The starting design is a 119-residue nanobody set against a largely helical patch of an ARID domain-containing protein from Bilateria. Every structure and every effect on binding described here is a computational prediction, not a measurement.

Target sequence: GTPVNRIPIMAKQTLDLYELFRLVISKGGLVEVINKKLWREITKGLNLPSSITSAAFTLRTQYMKYLYPYECEKLKLSSLSELQSAIDGNRREGRRPGF

Starting nanobody: QVQLQESGGGLVQSGGSLRLSCAASRNIPEYLVMGWYRQAPGNQRELVASIITEGVTKYVDSVKGRFTISRDIAENTVYLQMNSLNPEDTAVYYCKGDLIEPPRFDDYWGKGTQVTVSS

In silico complex, binder last:
């Protein structure tokens, strides 16, 4: 496969997309992270400042844009319909996006 | 060189059980995901079960409750326990290992082991 070779900047630190991918996959993939609300653990694993309240939304957005196609196509850990259901369920809880 | 070698396939009657083994050449924790896929004649290879770092497992619906994926780090082996087999489970079963070694993300496949379930 073709690896991700771009690294966006987040919180004045270079976002390590490889480590983001590794951490999310270790938890079972994007759908699992959303359903089990694991973004705080992911943020901690990336050594991002704990005071960033929007970190989960940013990480989810970056993962969906750059990494979820690889998770879905290469690892088959979830489907787009499962992802949509996880996002819809999270929104119905009235929580901040991604928490 | 990454090698995966399956064993444990064979002929079994409907309702029976088999246990597949996948011996890995790299230490099991180095793999981001390991899994079992199967391919019946004329079909695409399909996921059966995956096991991920931290022990998270995933299964396709048709095998839930009947198949169990597991790993033994000390023996460097991933297993697929297959119970309550039916003829629809007949396929070549492949072990897959996924490695991320930047800048590359590569997958590796075993050669497959035949599972045949008779009525």
């Amino acid at each position: 496969g073709t690896p991700v070779n771009r690294i966006p900047i987040m919180a004045k630190q270079t976002l390590d997309l490889y480590e983001l991918f590794r951490l999310v996959i270790s938890k079972g993939g994007l759908v699992e992270v959303i359903n089990k609300k694991l973004w705080r653990e992911i943020t901690k694993g990336l050594n991002l400042p704990s005071s960033i309240t929007s970190a989960a939304f940013t990480l989810r957005t970056q993962y969906m844009k750059y990494l979820y196609p690889y998770e879905c196509e290469k690892l088959k850990l979830s489907s787009l319909s499962e992802l949509q259901s996880a996002i819809d369920g999270n929104r119905r809880e009235g929580r901040r996006p991604g928490f | 060189q990454v090698q995966l070698q399956e064993s444990g396939g064979g002929l079994v009657q409907s309702g029976g059980s088999l246990r597949l083994s996948c011996a890995a050449s790299r230490n099991i924790p180095e793999y981001l995901v390991m899994g079992w896929y199967r391919q019946a004649p004329g079909n695409q290879r399909e996921l059966v079960a995956s096991i991920i770092t931290e022990g998270v497992t995933k299964y396709v619906d048709s095998v839930k409750g009947r198949f169990t994926i597991s790993r033994d780090i000390a023996e460097n082996t991933v297993y697929l326990q297959m119970n309550s087999l039916n003829p629809e489970d007949t396929a070549v079963y492949y072990c897959k290992g996924d490695l991320i070694e930047p800048p590359r993300f590569d997958d590796y496949w075993g050669k497959g082991t035949q599972v045949t379930v008779s009525s």

Numbering is sequential along each chain, with no antibody scheme. In CDR1, Leu32 lies against the target's Phe21, Arg22 and Ile25, and Val33 against its Leu75. CDR2 covers target residues Ile25 to Gly28 and reaches Glu32 and Leu77. CDR3 meets the target's Tyr18, Phe21, Arg22, Lys74 and Leu75. Each variant is compared with the reference, the best design up to that point.

## Proline 103 to histidine

The proline 103 to histidine substitution in CDR3 is predicted to leave affinity about the same. Proline only grazes target Tyr18, and histidine only grazes target Asn5. Some packing by the binder's Leu32, Glu54 and Lys58 disappears without evident cost, and the reference stays.

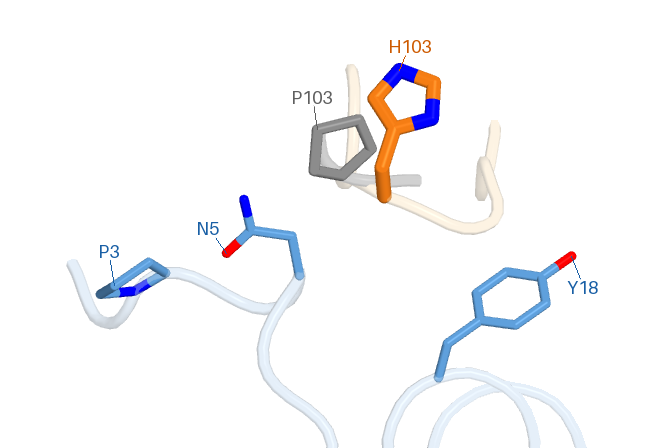
Proline 103 (gray) to histidine (orange), with target Pro3, Asn5 and Tyr18 in blue. In every panel, a dashed line is a polar contact in that particular model; only those that persist from model to model count as bonds in the text.

## Lysine 58 to arginine

Putting lysine 58 to arginine into the reference loosens its modelled grip. This CDR2 lysine forms a salt bridge with target Glu32 and rests against target Leu77, hydrogen-bonding to its backbone. Arginine keeps the charge, but the variant cannot be placed reliably, so contacts offer no explanation.

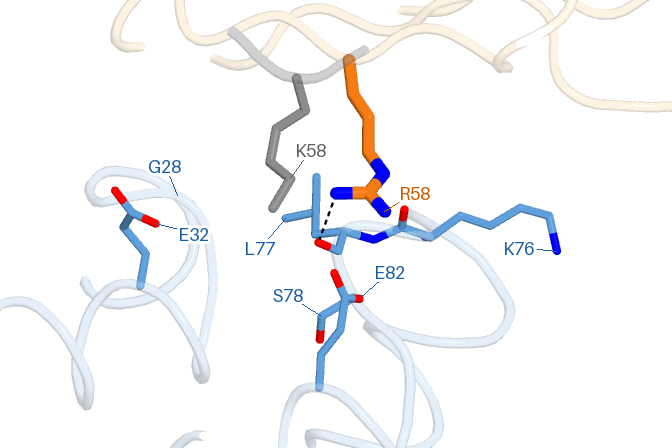
Lysine 58 to arginine, with target Glu32, Lys76, Leu77 and Glu82.

## Leucine 32 to arginine

The prediction for leucine 32 to arginine is a loss of binding. Leucine sits among the target's Phe21, Arg22 and Ile25, whereas the variant has no dependable pose. A positive charge probably suits neither the hydrophobic surface nor the neighbouring target arginine.

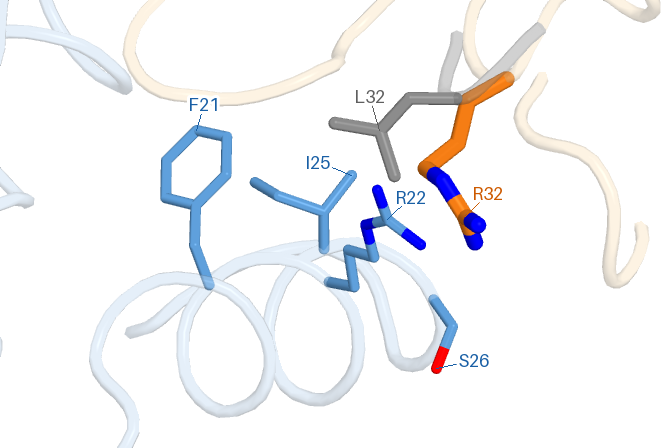
Leucine 32 to arginine, with target Phe21, Arg22, Ile25 and Ser26.

## Isoleucine 100 to leucine

Computed binding after isoleucine 100 to leucine, in CDR3, is stronger. Isoleucine leans on target Tyr18 and Arg22. Leucine gives up Tyr18 but stays against Arg22, and its backbone now hydrogen-bonds to that residue. Moving the side-chain branch away from the backbone may let the loop settle into this bond. Although binder Glu54 stops packing against target Lys27, this variant becomes the reference.

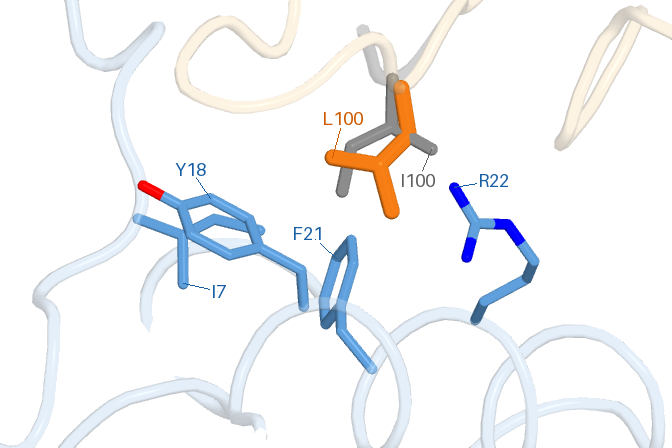
Isoleucine 100 to leucine, with target Tyr18, Phe21 and Arg22.

## Lysine 58 to arginine, with Leu100

In this background, lysine 58 to arginine severely compromises predicted affinity. The lysine's contact here is the salt bridge to target Glu32, and with arginine no trustworthy arrangement emerges. The broader guanidinium group may fit this geometry poorly, but that is conjecture.

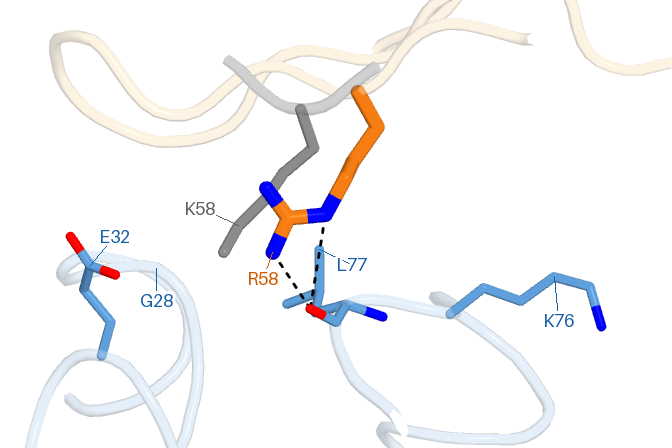
Lysine 58 to arginine, with target Gly28, Glu32, Lys76 and Leu77.

## Proline 102 to glutamate

Introducing proline 102 to glutamate into CDR3 weakens the expected hold on the target. Proline lies against target Tyr18; glutamate loses that contact and brings its charge near target Asp16. Lost packing and repulsion plausibly outweigh the renewed contact between binder Glu54 and target Lys27.

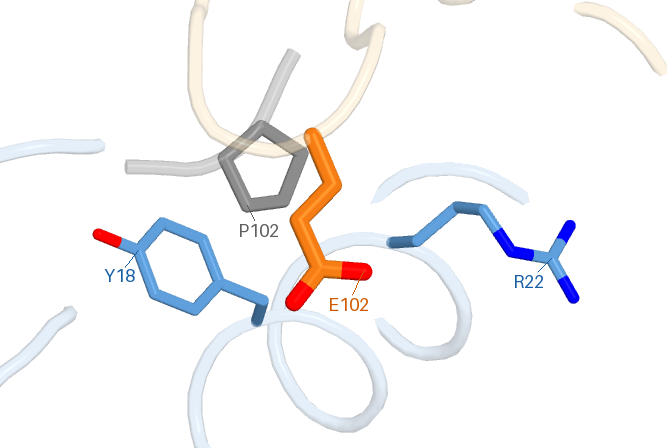
Proline 102 to glutamate, with target Tyr18 and Arg22.

## Phenylalanine 105 to lysine

For phenylalanine 105 to lysine, the computed result is a large loss. The CDR3 ring nestles against target Phe21, Lys74 and Leu75, and the variant finds no convincing pose. The likely trouble is trading a hydrophobic contact for a positive charge beside target Lys74.

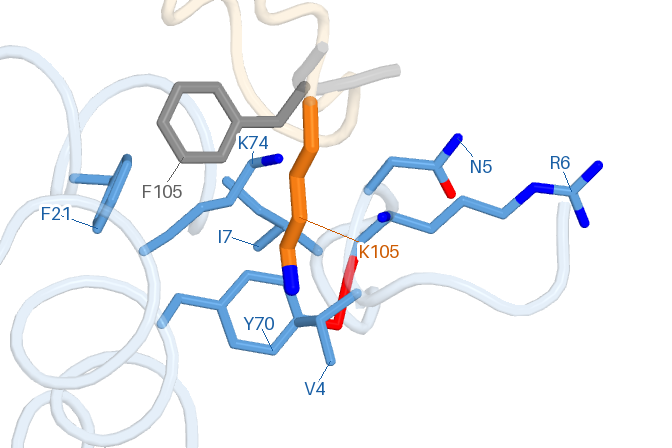
Phenylalanine 105 to lysine, with the variant laid onto the earlier design's pose near target Phe21, Tyr70 and Lys74.

## Proline 102 to glutamine

Binding after proline 102 to glutamine is predicted to be weaker. Glutamine is neutral and still touches target Tyr18, so the contacts do not account for the drop. Proline may help by restraining the shape of CDR3.

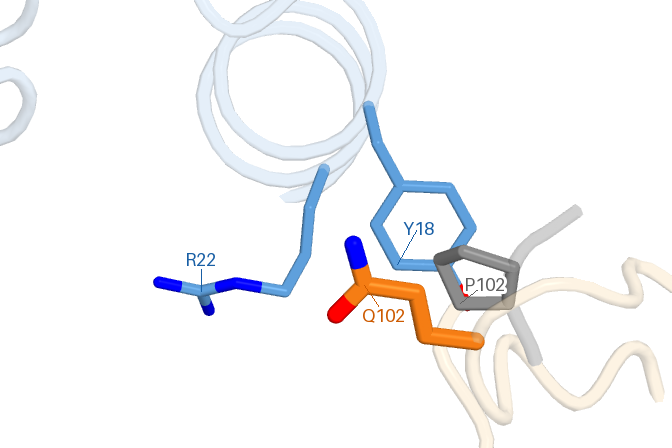
Proline 102 to glutamine, with target Tyr18 and Arg22.

## Proline 102 to serine

The proline 102 to serine substitution reduces modelled affinity. The small polar side chain loses target Tyr18 and finds no lasting partner, and it presumably leaves the loop more flexible too.

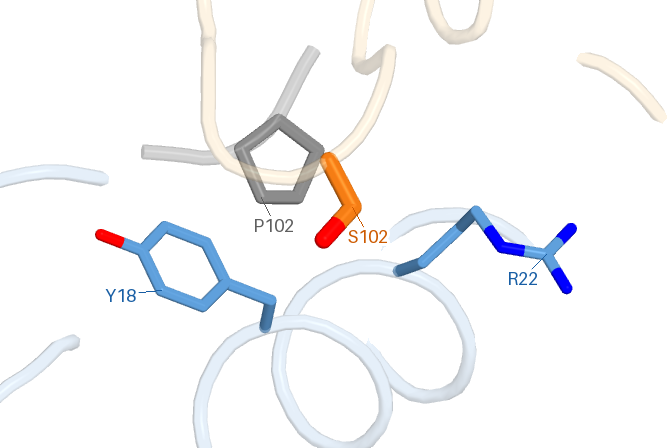
Proline 102 to serine, with target Tyr18 and Arg22.

## Isoleucine 52 to threonine

Adding isoleucine 52 to threonine to the reference greatly tightens its predicted grip. In CDR2, isoleucine rests on target Ile25 and Ser26. Threonine lets go of Ile25, keeps Ser26 and hydrogen-bonds to its backbone. Nearby, binder Glu54 gains a hydrogen bond to target Ser26, and both Glu54 and binder Val56 now pack against target Lys27. The smaller, polar side chain seems to let the whole loop seat better at the end of the target helix. This variant, carrying Leu100 and Thr52, becomes the reference.

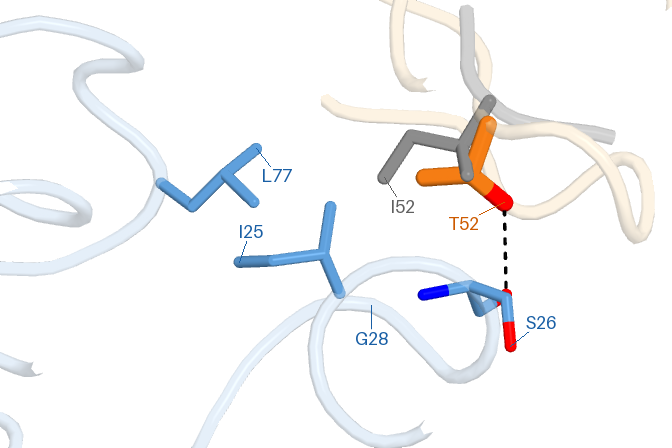
Isoleucine 52 to threonine, with target Ile25, Ser26, Gly28 and Leu77.

## Lysine 58 to glutamine

Lysine 58 to glutamine comes out as a predicted loss. Both side chains lie against target Leu77 and hydrogen-bond to its backbone, so the direct contacts leave this unexplained. The positive charge may contribute at longer range.

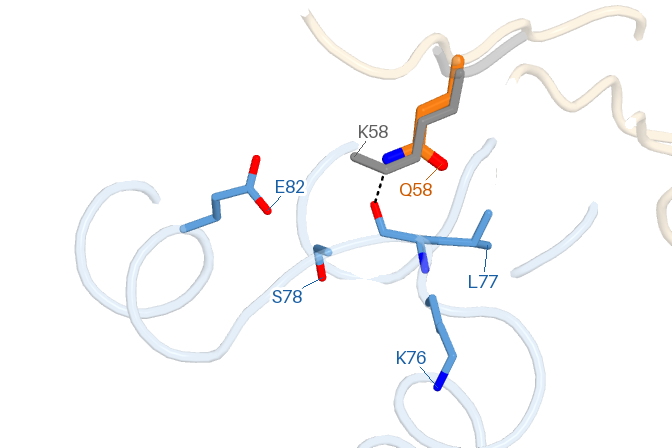
Lysine 58 to glutamine, with target Lys76, Leu77, Ser78 and Glu82.

## Phenylalanine 105 to leucine

Expected binding after phenylalanine 105 to leucine is about the same. Leucine keeps target Phe21 and Lys74 and exchanges Leu75 for Tyr70. Set beside the lysine variant, this suggests that hydrophobic character matters more here than aromaticity. The reference retains phenylalanine.

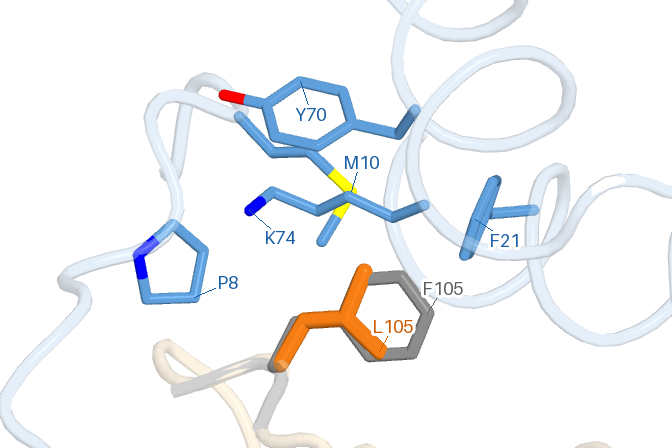
Phenylalanine 105 to leucine, with the old binder laid onto the new pose near target Phe21, Tyr70 and Lys74.

## Leucine 32 to proline

The leucine 32 to proline substitution sharply lowers computed affinity. Where leucine spans target Phe21, Arg22 and Ile25, proline merely brushes Arg22. The interface also rearranges: binder Val33 and Phe105 leave target Leu75, while binder Val56, Leu100 and Phe105 pick up target Glu32, Phe21 and Tyr18, respectively. Proline probably cannot fill leucine's space and may distort CDR1.

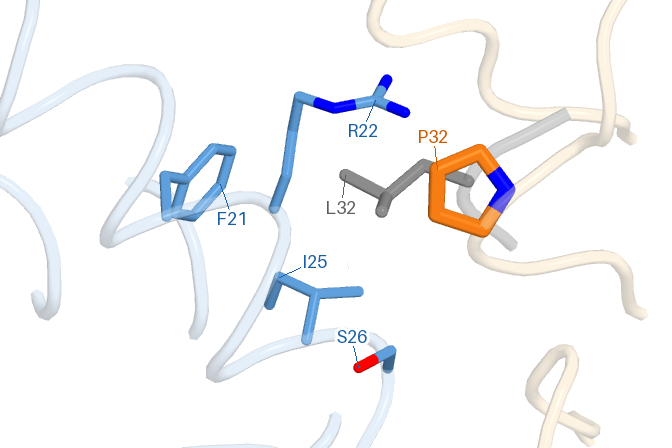
Leucine 32 to proline, with target Phe21, Arg22, Ile25 and Ser26.

## Arginine 104 to asparagine

Grafting arginine 104 to asparagine onto the reference leaves its modelled grip essentially unchanged. Neither residue engages the target consistently from this CDR3 position, which fits the result. Arginine stays.

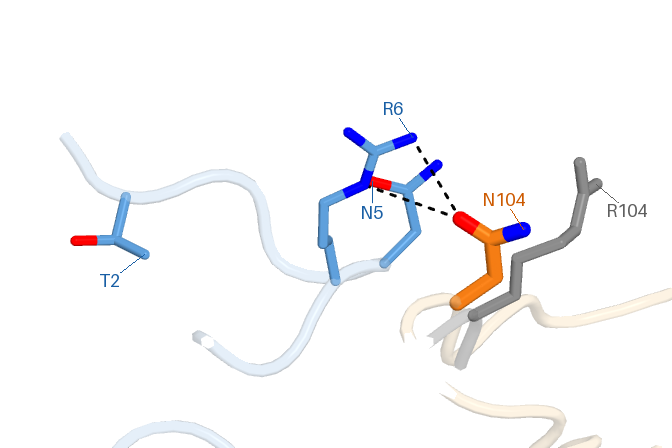
Arginine 104 to asparagine, with target Thr2, Asn5 and Arg6.

## Lysine 58 to arginine, with Leu100 and Thr52

Here the prediction for lysine 58 to arginine is no real change. Arginine preserves lysine's contacts with target Leu77, adding a hydrogen bond to the backbone of target Lys76 and a salt bridge to target Glu82. These bring no net benefit, so lysine is kept. Since the same substitution hurts in the earlier backgrounds, the way CDR2 sits with Thr52 may be what accommodates it.

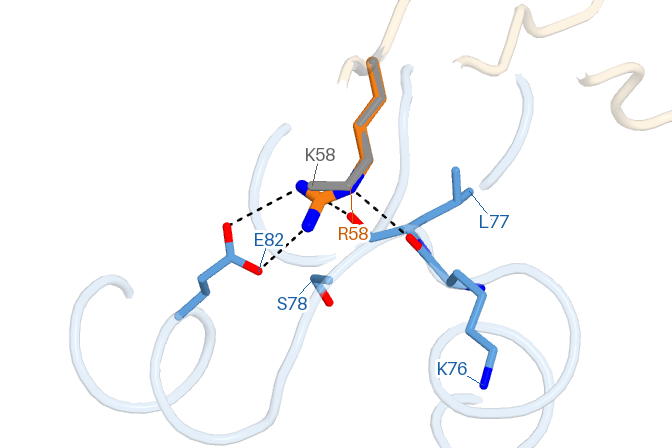
Lysine 58 to arginine, with target Lys76, Leu77, Ser78 and Glu82.

## Proline 102 to tyrosine

Predicted binding after proline 102 to tyrosine is weaker. Tyrosine maintains the contact with target Tyr18, binder Leu100 joins it there, and binder Leu32 reaches target Ser26. Nothing in these contacts explains the loss, which again suggests a role for proline in shaping the loop.

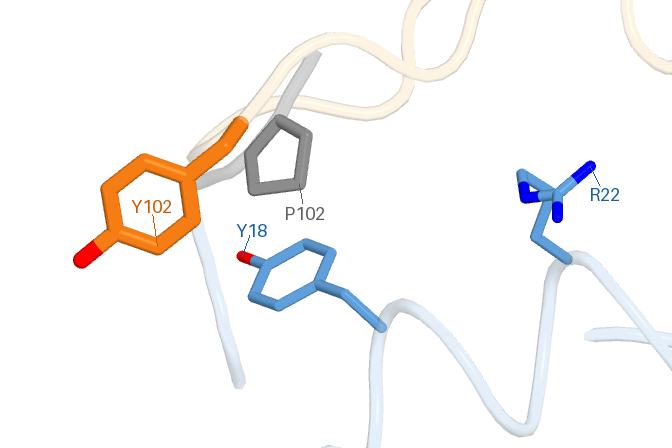
Proline 102 to tyrosine, with target Tyr18 and Arg22.

## The resulting design and what the target wants

The best design overall combines isoleucine 100 to leucine with isoleucine 52 to threonine. It is predicted to bind far better than the start, with moderate confidence in the modelled interface.

Final nanobody: QVQLQESGGGLVQSGGSLRLSCAASRNIPEYLVMGWYRQAPGNQRELVASITTEGVTKYVDSVKGRFTISRDIAENTVYLQMNSLNPEDTAVYYCKGDLLEPPRFDDYWGKGTQVTVSS

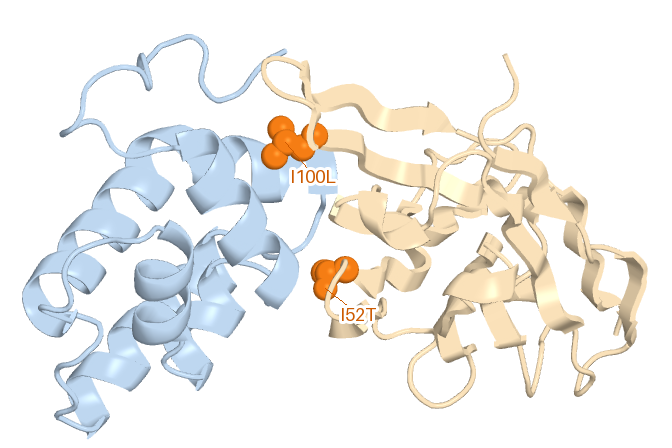
The final complex, with the target pale blue, the binder pale orange and the substituted side chains, Thr52 and Leu100, as orange spheres.

The predictions favor hydrophobic side chains over the target's Tyr18, Phe21, Arg22 and Ile25. On the binder, that means leucine at 32, leucine in preference to isoleucine at 100, proline at 102, and phenylalanine or leucine at 105. They disfavor arginine or proline at 32, lysine at 105, and every replacement tried at 102, even those that keep the packing.

Around target Ser26 and Lys27, they favor a more polar fit, with binder Thr52 hydrogen-bonding to the target backbone and Glu54 and Val56 alongside. Binder position 58 appears to prefer a positive charge near target Leu77. Lysine is the safer choice there, because arginine is tolerated only in the background containing Thr52. Binder positions 103 and 104 make little contact, and each accepts the one substitution tried, so they appear to carry little of the interface.